# Reshaping a helical minibinder against YbeY

The starting design is a 66-residue minibinder whose two helices lie against the endoribonuclease YbeY from Chloroflexota. All structures and binding effects here are computed, not measured, and may be mistaken.

Target: MERSRTTTKAKIPAARKSQTARIDVQVAARYRTKVKPAFLRRAAQATLVQQRVQAGVELTIVITGNAQLRSLNRTFRDVDAPTDVLSFATDERLRPDAVYLGDVIISYPQAREQAKVGGHAVQAELQLLVVHGVLHLLGHDHYTEAEKNVMWKAQAAVLKKLGTALLTEPQVGQSQRKR

Starting design: MEEEREFFRRMFKEAMQALEKYRKKRERSGRRNAGTQRRFARLYRILRMAYIEFLMIMEDAEERQR

Here is the predicted structure of the unmutated complex.
């Protein structure tokens, strides 16, 4: 039924390189052996594709610790508390055909704790946090029920395409102290 | 060391606030310049990433004290 083509003289049609985002992943030294940057880039790229981002975009993902997220949260949000992810959207045009979307900053220890509570791998939690953070860079929010439903549907669609296994619906941006 | 961290945090926050205030002042004047807007966006990113880098350097110091 299927035809296999082992040889072709036609050149592969030119792929538009501008459809691939430039996604920089920075990982603090203490977490570098525990994080696979390629998996995080894939999650970010899948989010951009699902959101139909066609132009050249650039963004940065930073994996660091609780003290760093607390400092950023305090400095830029006036909240002196740890958090699992912060997104810093920017309206920066790098060139006429390229836009810098912003930065997604993730706490590895918070992701580890949330993965443990949710009963899934840390890598899955990190992908969820990347997807969530990139949706924020693209203007999604969850202040109203309608906004929340739209954002959660987009998250679920991306995670399904990534094959990310989550046992329960994670609560991003909310952290409960258990002591 | 905590006072040093607080000093740098205030410094970065104040620089960001000053830039935002100046940017809003220019917008209120009705002048828009694509080149100038790119310079502001670049400055915000540079300052934020410098502060993030500083925080990551301090993270290494904290790990050594554990």
């Amino acid at each position: 039924m299927e035809r296999s083509r082992t040889t072709t003289k036609a050149k592969i049609p030119a792929a538009r390189k501008s459809q691939t985002a430039r996604i920089d992943v920075q990982v603090a030294a203490r977490y570098r052996t525990k994080v696979k940057p390629a998996f995080l880039r894939r999650a970010a790229q899948a989010t951009l594709v699902q959101q139909r981002v066609q132009a050249g975009v650039e963004l940065t993902i930073v994996i660091t610790g609780n003290a760093q997220l607390r400092s950023l949260n305090r400095t830029f949000r006036d909240v002196d508390a740890p958090t699992d992810v912060l997104s810093f959207a920017t309206d920066e045009r790098l060139r006429p055909d390229a836009v810098y979307l912003g930065d997604v900053i993730i706490s590895y220890p918070q992701a580890r704790e949330q993965a443990k509570v949710g009963g899934h791998a840390v890598q899955a939690e990190l992908q969820l946090l990347v997807v969530h953070g990139v949706l924020h860079l693209l203007g999604h929010d969850h202040y109203t029920e309608a906004e929340k439903n739209v954002m959660w549907k987009a998250q679920a669609a991306v995670l399904k395409k990534l094959g990310t296994a989550l046992l329960t619906e994670p609560q991003v941006g909310q952290s409960q102290r258990k002591r | 060391m905590e006072e040093e961290r607080e000093f740098f945090r205030r410094m970065f926050k104040e620089a960001m606030q000053a830039l935002e205030k100046y940017r809003k002042k220019r917008e209120r004047s009705g002048r828009r310049n694509a080149g100038t807007q790119r310079r502001f966006a670049r400055l915000y990113r540079i300052l934020r990433m410098a502060y993030i880098e500083f925080l990551m350097i301090m993270e290494d110091a904290e790990e050594r004290q554990r």

The binder's first helix meets the target around Arg74, Thr75, Phe76 and Asp78. Its second helix supplies most of the interface, laying Tyr51, Ile52, Leu55 and Met56 across a helix and neighboring strands of the target, with charged residues on either side.

Every substitution is in the binder. Each mutant is compared with the parent, the best design so far, which at first is the starting design.

## Methionine 56 to isoleucine, glutamate 59 to arginine, glutamate 63 to glutamine

Met56 packs against the target's Val27, Ala28 and Val62. Glu59 hydrogen-bonds to target Thr64 and the Gly65 backbone, and Glu63 rests on target Arg30.

The mutant is predicted to be damaging and cannot be placed reliably. Removing two acids and adding a positive charge near the target's Arg30 may be responsible.

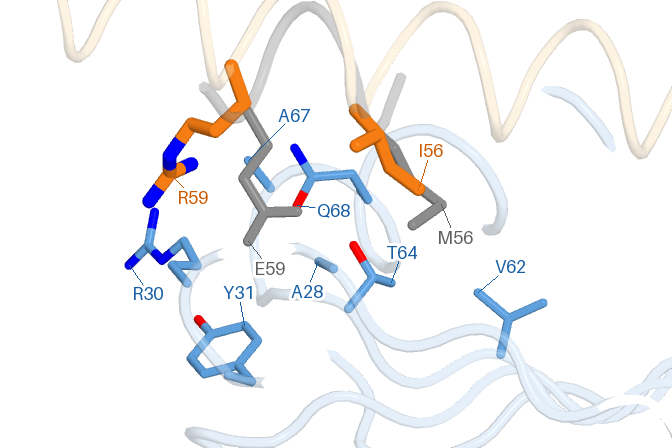
Glutamate 59 to arginine and methionine 56 to isoleucine near target Arg30, Val62 and Thr64, with old side chains gray, new ones orange and target residues blue. In every panel, a dashed line is a polar contact in that particular model; the text goes by what most predictions agree on, which may be fewer bonds.

## Arginine 38 to glutamate, glutamate 59 to arginine

Arg38 only grazes the target's Arg93, while Glu59 has its hydrogen bonds and leans on target Gln68.

This pair is predicted to destabilize the complex, and no dependable pose emerges. Arginine 59 is the shared suspect in both mutants so far, since it cannot accept hydrogen bonds as a carboxylate does.

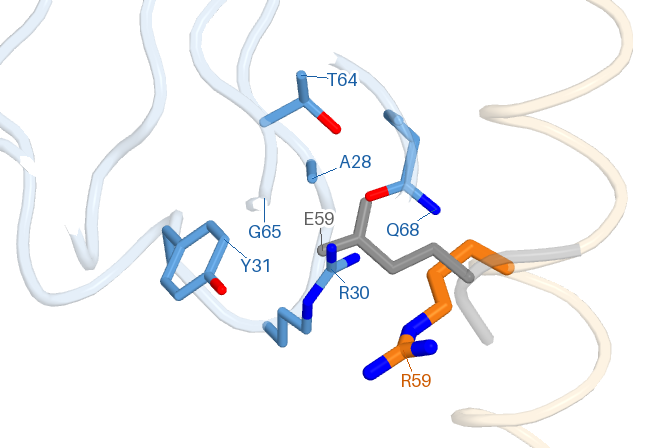
Glutamate 59 to arginine beside target Arg30, Thr64 and Gln68.

## Arginine 45 to lysine, tyrosine 51 to arginine

Arg45 forms a salt bridge with the target's Glu92. Tyr51 lies against target Leu72, Thr75 and Phe76.

The change is predicted to be damaging, with the binder's position uncertain. Lysine keeps the charge at 45, so the likelier cost is replacing an aromatic ring with a charge on a largely nonpolar patch.

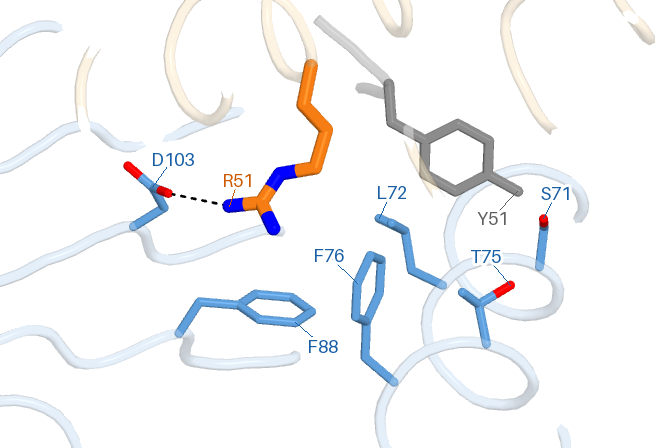
Tyrosine 51 to arginine near target Leu72, Thr75 and Phe76.

## Lysine 13 to phenylalanine, methionine 56 to glycine

Lys13 pairs with the target's Asp78, and Met56 covers target Val27, Ala28 and Val62.

These substitutions are predicted to destabilize the complex, leaving no trustworthy model. Phenylalanine cannot form the salt bridge, while glycine offers no side chain for packing and tends to loosen helices.

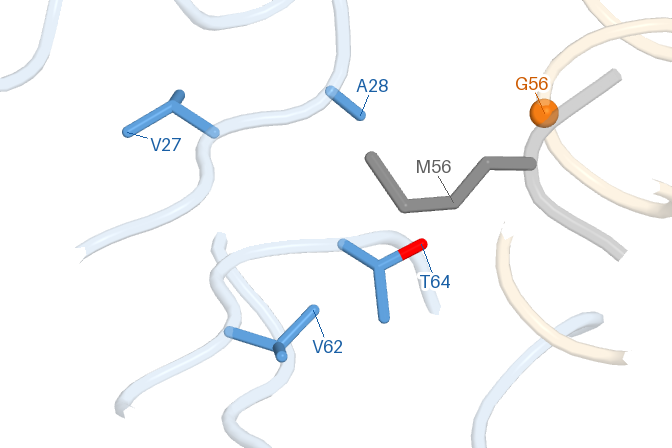
Methionine 56 to glycine near target Val27, Ala28 and Val62.

## Alanine 41 to glutamine, isoleucine 52 to leucine

Ala41 skims the target's Thr90, Asp91 and Glu92. Ile52 sits among target Val62, Leu72 and Ile105.

The mutant is predicted to be strongly advantageous and becomes the parent. Leu52 keeps all three partners and adds target Gln68, while binder Glu59 gains a salt bridge to target Arg30. Leucine branches farther from the backbone and may fit better, although Gln41, which just brushes target Thr90, could also contribute.

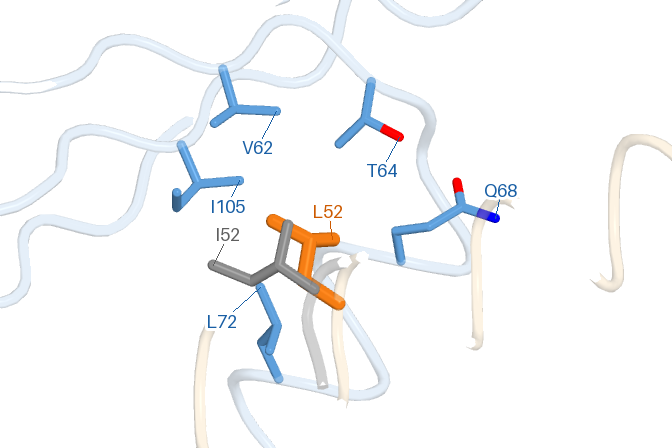
Isoleucine 52 to leucine among target Val62, Gln68, Leu72 and Ile105.

## Glutamine 41 to threonine, arginine 45 to glutamate

Gln41 lightly touches the target's Thr90. Arg45 pairs with target Glu92 and packs against Tyr100.

This pair is predicted to be severely damaging and yields no reliable pose. The charge reversal probably turns attraction into repulsion beside the target's Glu92 and Asp103.

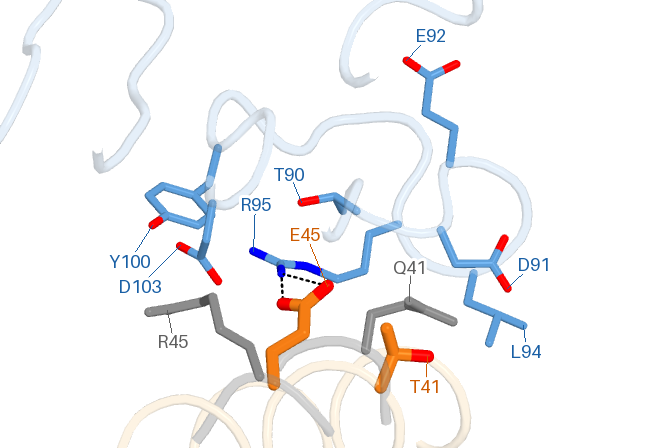
Arginine 45 to glutamate and glutamine 41 to threonine near target Thr90, Glu92 and Asp103.

## Arginine 9 to tyrosine, arginine 38 to histidine

Arg9 packs against the target's Arg74 and Thr75, and Arg38 against target Asp91. Each lies near a positive target residue.

The mutant is predicted to destabilize the complex. Tyr9 retains both packing partners, but His38 makes only glancing contacts. Any relief of repulsion may be outweighed by looser contact with the target's Asp91.

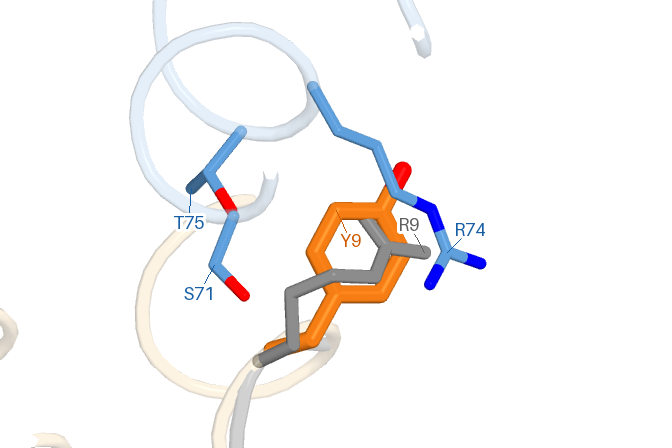
Arginine 9 to tyrosine beside target Ser71, Arg74 and Thr75.

## Arginine 48 to glutamate, leucine 55 to valine

Arg48 lies against the target's Phe76 and Phe88, and Leu55 against target Gln68.

Together the substitutions are predicted to be very damaging, and the binder finds no convincing position. A carboxylate probably suits neither those rings nor the target's nearby Asp103, and valine shortens the reach at 55.

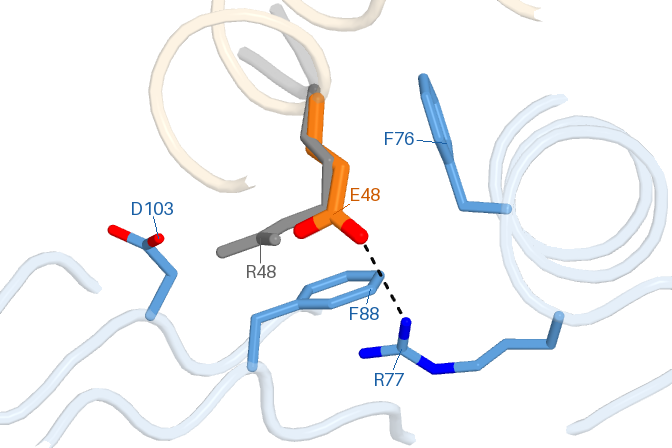
Arginine 48 to glutamate near target Phe76, Phe88 and Asp103.

## Glutamate 59 to aspartate, glutamate 63 to arginine

Both glutamates form salt bridges with the target's Arg30, and Glu59 also hydrogen-bonds to target Gln68.

This mutant is predicted to stabilize the complex and becomes the parent. Asp59 keeps its salt bridge, while Arg63 packs against target Arg30. One acid appears sufficient here, but the contacts do not explain the gain.

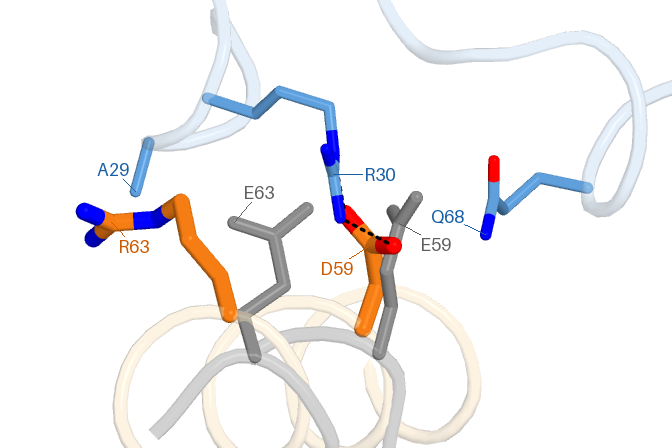
Glutamate 59 to aspartate and glutamate 63 to arginine near target Arg30 and Gln68.

## Leucine 19 to tyrosine, tyrosine 44 to phenylalanine

Leu19 has no lasting contact with the target. Tyr44 rests on target Arg179.

The pair is predicted to destabilize the complex greatly. Neither new residue holds a steady contact, and the first helix loses links to the target's Arg74, Thr75 and Phe76, though it gains another to Phe76. The bulkier Tyr19 may disturb how that helix sits.

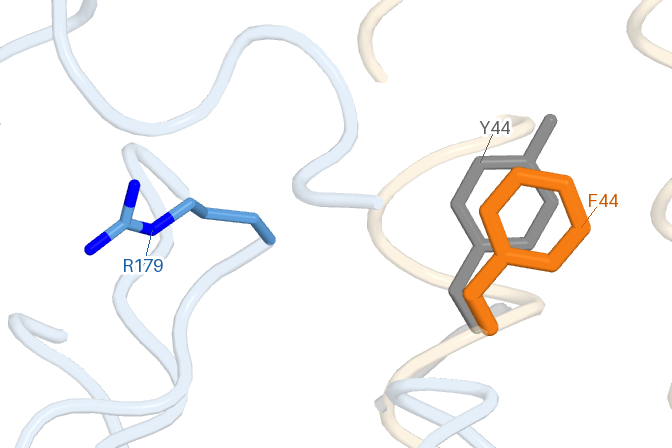
Tyrosine 44 to phenylalanine beside target Arg179.

## Arginine 9 to lysine, aspartate 60 to glutamate

Arg9 lies along the target's Arg74 and Thr75, while Asp60 hardly reaches target Ala29.

Although both charges are preserved, the mutant is predicted to be highly damaging. Glu60 packs against target Ala29, but Lys9 only grazes target Ser71, and the first helix loses salt bridges to target Arg74 and Asp78. Either substitution could have loosened it.

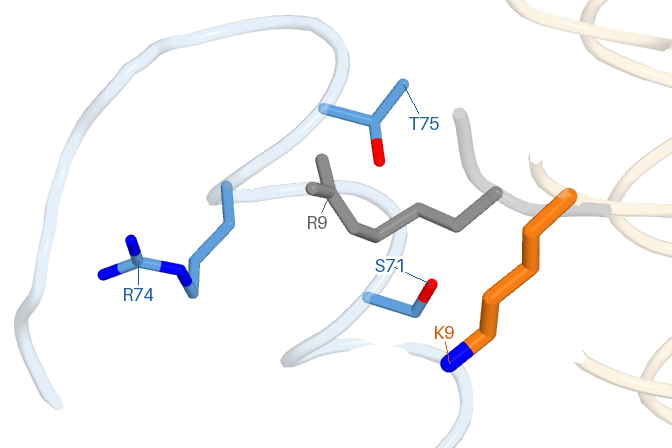
Arginine 9 to lysine near target Ser71, Arg74 and Thr75.

## Glutamate 6 to tyrosine, methionine 49 to tyrosine, leucine 52 to lysine

Glu6 pairs with the target's Arg74, Met49 touches target Asp103, and Leu52 nestles among target Val62, Gln68, Leu72 and Ile105.

This combination is predicted to destabilize the complex sharply, with no credible pose. Putting lysine's charge into the hydrophobic center is the likeliest cause, and a salt bridge is given up too.

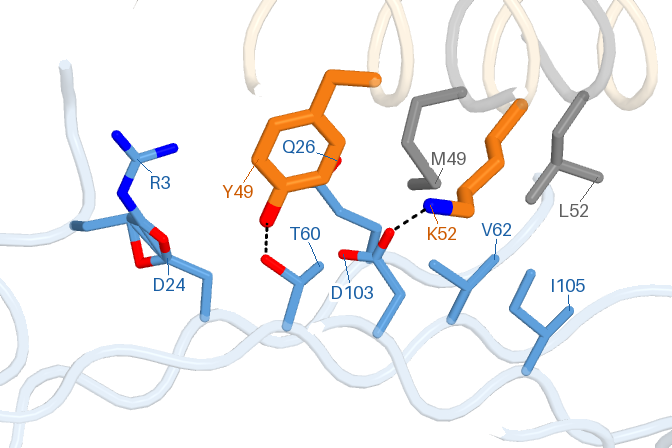
Leucine 52 to lysine and methionine 49 to tyrosine near target Val62, Asp103 and Ile105.

## Arginine 9 to glutamate, methionine 16 to leucine, aspartate 59 to tyrosine

Arg9 borders the target's Arg74, Met16 packs against target Phe76, and Asp59 pairs with target Arg30.

The mutant is predicted to be severely damaging, and its placement is unresolved. An acid near target Arg74 looks attractive, but losing the acid at 59 may outweigh any benefit.

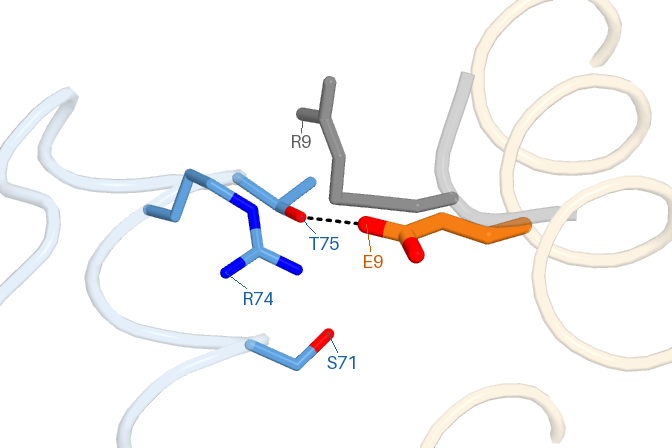
Arginine 9 to glutamate beside target Arg74 and Thr75.

## Leucine 19 to tyrosine, arginine 23 to leucine

Neither first-helix residue touches the target consistently.

The pair is predicted to destabilize the complex greatly. The new side chains also lack steady contacts, though binder Lys13 loses a hydrogen bond to the target's Thr75 backbone. Tyr19 has now accompanied two large setbacks, suggesting an indirect effect on the binder's shape.

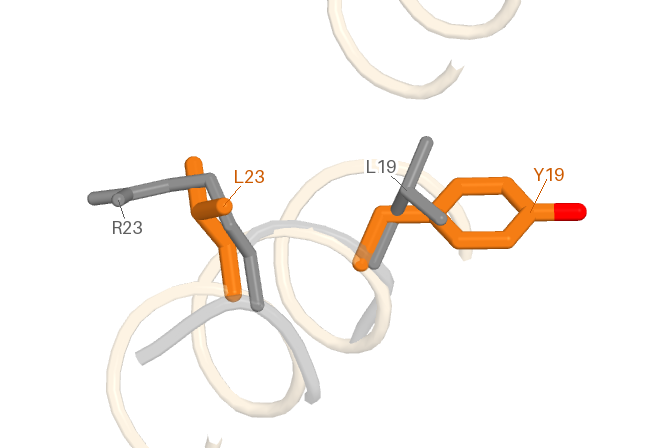
Leucine 19 to tyrosine and arginine 23 to leucine, with no target residue close enough to draw.

## Tyrosine 51 to phenylalanine, leucine 55 to isoleucine

Tyr51 hydrogen-bonds to the target's Ser71 and packs against Thr75 and Phe76. Leu55 meets target Gln68.

These conservative changes are predicted to be very damaging. The binder shifts, with both new residues on target Leu72 and Phe51 still against target Phe76. The missing hydroxyl or isoleucine's different branching may upset the alignment.

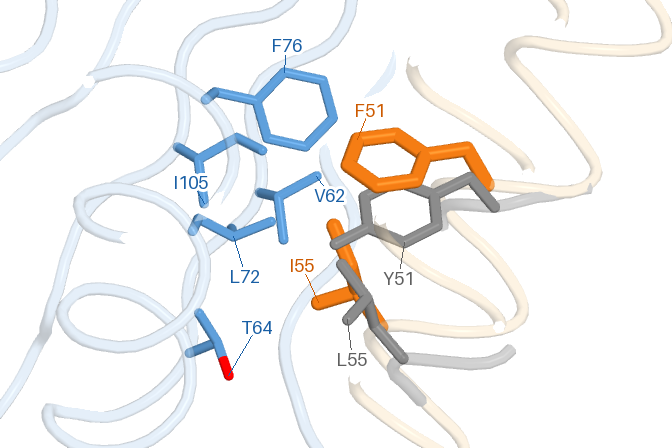
Tyrosine 51 to phenylalanine and leucine 55 to isoleucine near target Leu72 and Phe76, with the parent overlaid on the mutant's pose.

## Methionine 16 to glutamate, tyrosine 44 to phenylalanine, arginine 48 to isoleucine

Met16 touches the target's Phe76, and Tyr44 target Arg179. Arg48 packs against target Phe76 and Phe88, close to the positive Arg179.

The mutant is predicted to be advantageous and becomes the parent. Glu16 forms a salt bridge with target Arg179, which Phe44 only skims. Ile48 keeps both aromatic partners without carrying a charge. Better charge matching plausibly helps, though the three effects cannot be separated.

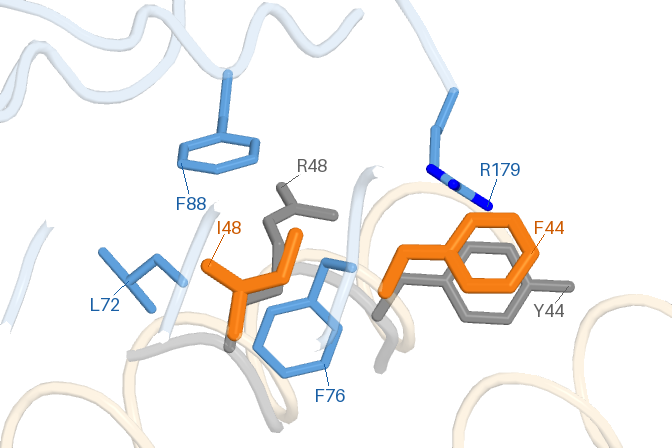
Arginine 48 to isoleucine and tyrosine 44 to phenylalanine near target Phe76, Phe88 and Arg179.

## Arginine 9 to lysine, arginine 26 to alanine, leucine 47 to isoleucine

In this parent, Arg9 pairs with the target's Asp78. Arg26 has no steady partner, and Leu47 brushes target Phe76.

The substitutions are predicted to be tolerated, with no clear gain, so the parent stays. Lys9 keeps the salt bridge and hydrogen-bonds to the target's Thr75 backbone, and Ile47 packs against target Phe76. Losing the bridge from binder Glu16 to target Arg179 may offset this. Lysine at 9 is evidently not always harmful.

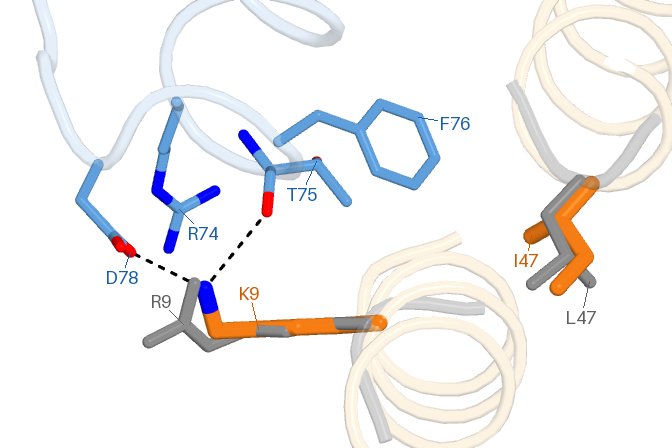
Arginine 9 to lysine and leucine 47 to isoleucine near target Thr75, Phe76 and Asp78.

## Arginine 5 to tyrosine, aspartate 60 to glutamate

Arg5 packs against the target's Thr75 and like-charged Arg74. Asp60 just reaches target Ala29.

This pair is predicted to destabilize the complex. Tyr5 adds a hydrogen bond to target Arg74 and Glu60 packs against target Ala29, but binder Tyr51 loses its hydrogen bond to target Ser71. Both mutants carrying Glu60 fare worse, although its effect is never isolated.

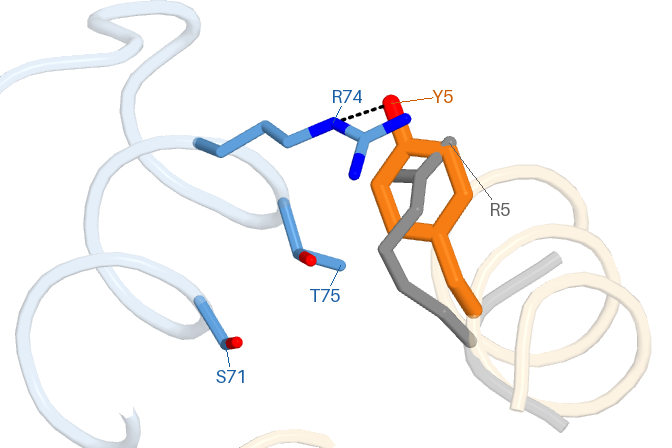
Arginine 5 to tyrosine near target Ser71, Arg74 and Thr75.

## The final design and what the target favors

The best design carries Glu16, Gln41, Phe44, Ile48, Leu52, Asp59 and Arg63. Its interface is modelled with confidence, and it is predicted to be strongly advantageous relative to the start.

Final design: MEEEREFFRRMFKEAEQALEKYRKKRERSGRRNAGTQRRFQRLFRILIMAYLEFLMIMDDAERRQR

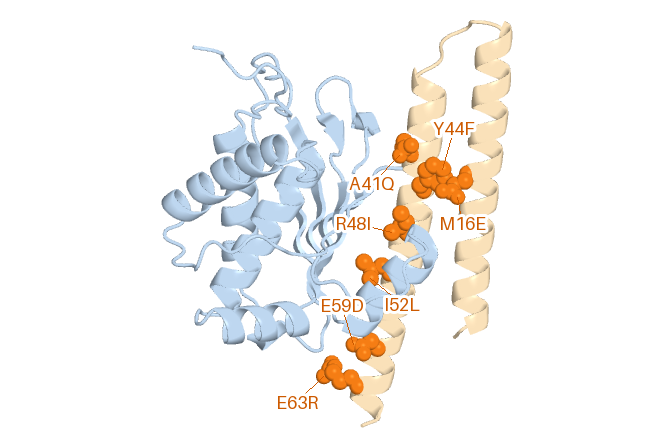
The final complex, with the target pale blue, the binder pale orange and side chains that differ from the start as orange spheres.

The predictions favor a nonpolar center on the binder's second helix. Leu52 fits among the target's Val62, Leu72 and Ile105, and Ile48 covers target Phe76 and Phe88. Met49, Leu55 and Met56 extend the packing, while Tyr51 offers a ring to target Phe76 and a hydroxyl to target Ser71.

Around that center, they favor complementary charges: binder acids at 59, 16 and 2 for the target's Arg30, Arg179 and Arg74, and basic binder residues at 42 and 45 for target Glu92 and at 9 for target Asp78.

They disfavor mutants with a charge at binder positions 51 or 52, an acid at 45 or 48, no acid at 59, glycine at 56 or tyrosine at 19. Since substitutions always come in groups, each preference is an inference, and neither a conservative swap nor an extra contact guarantees a better predicted complex.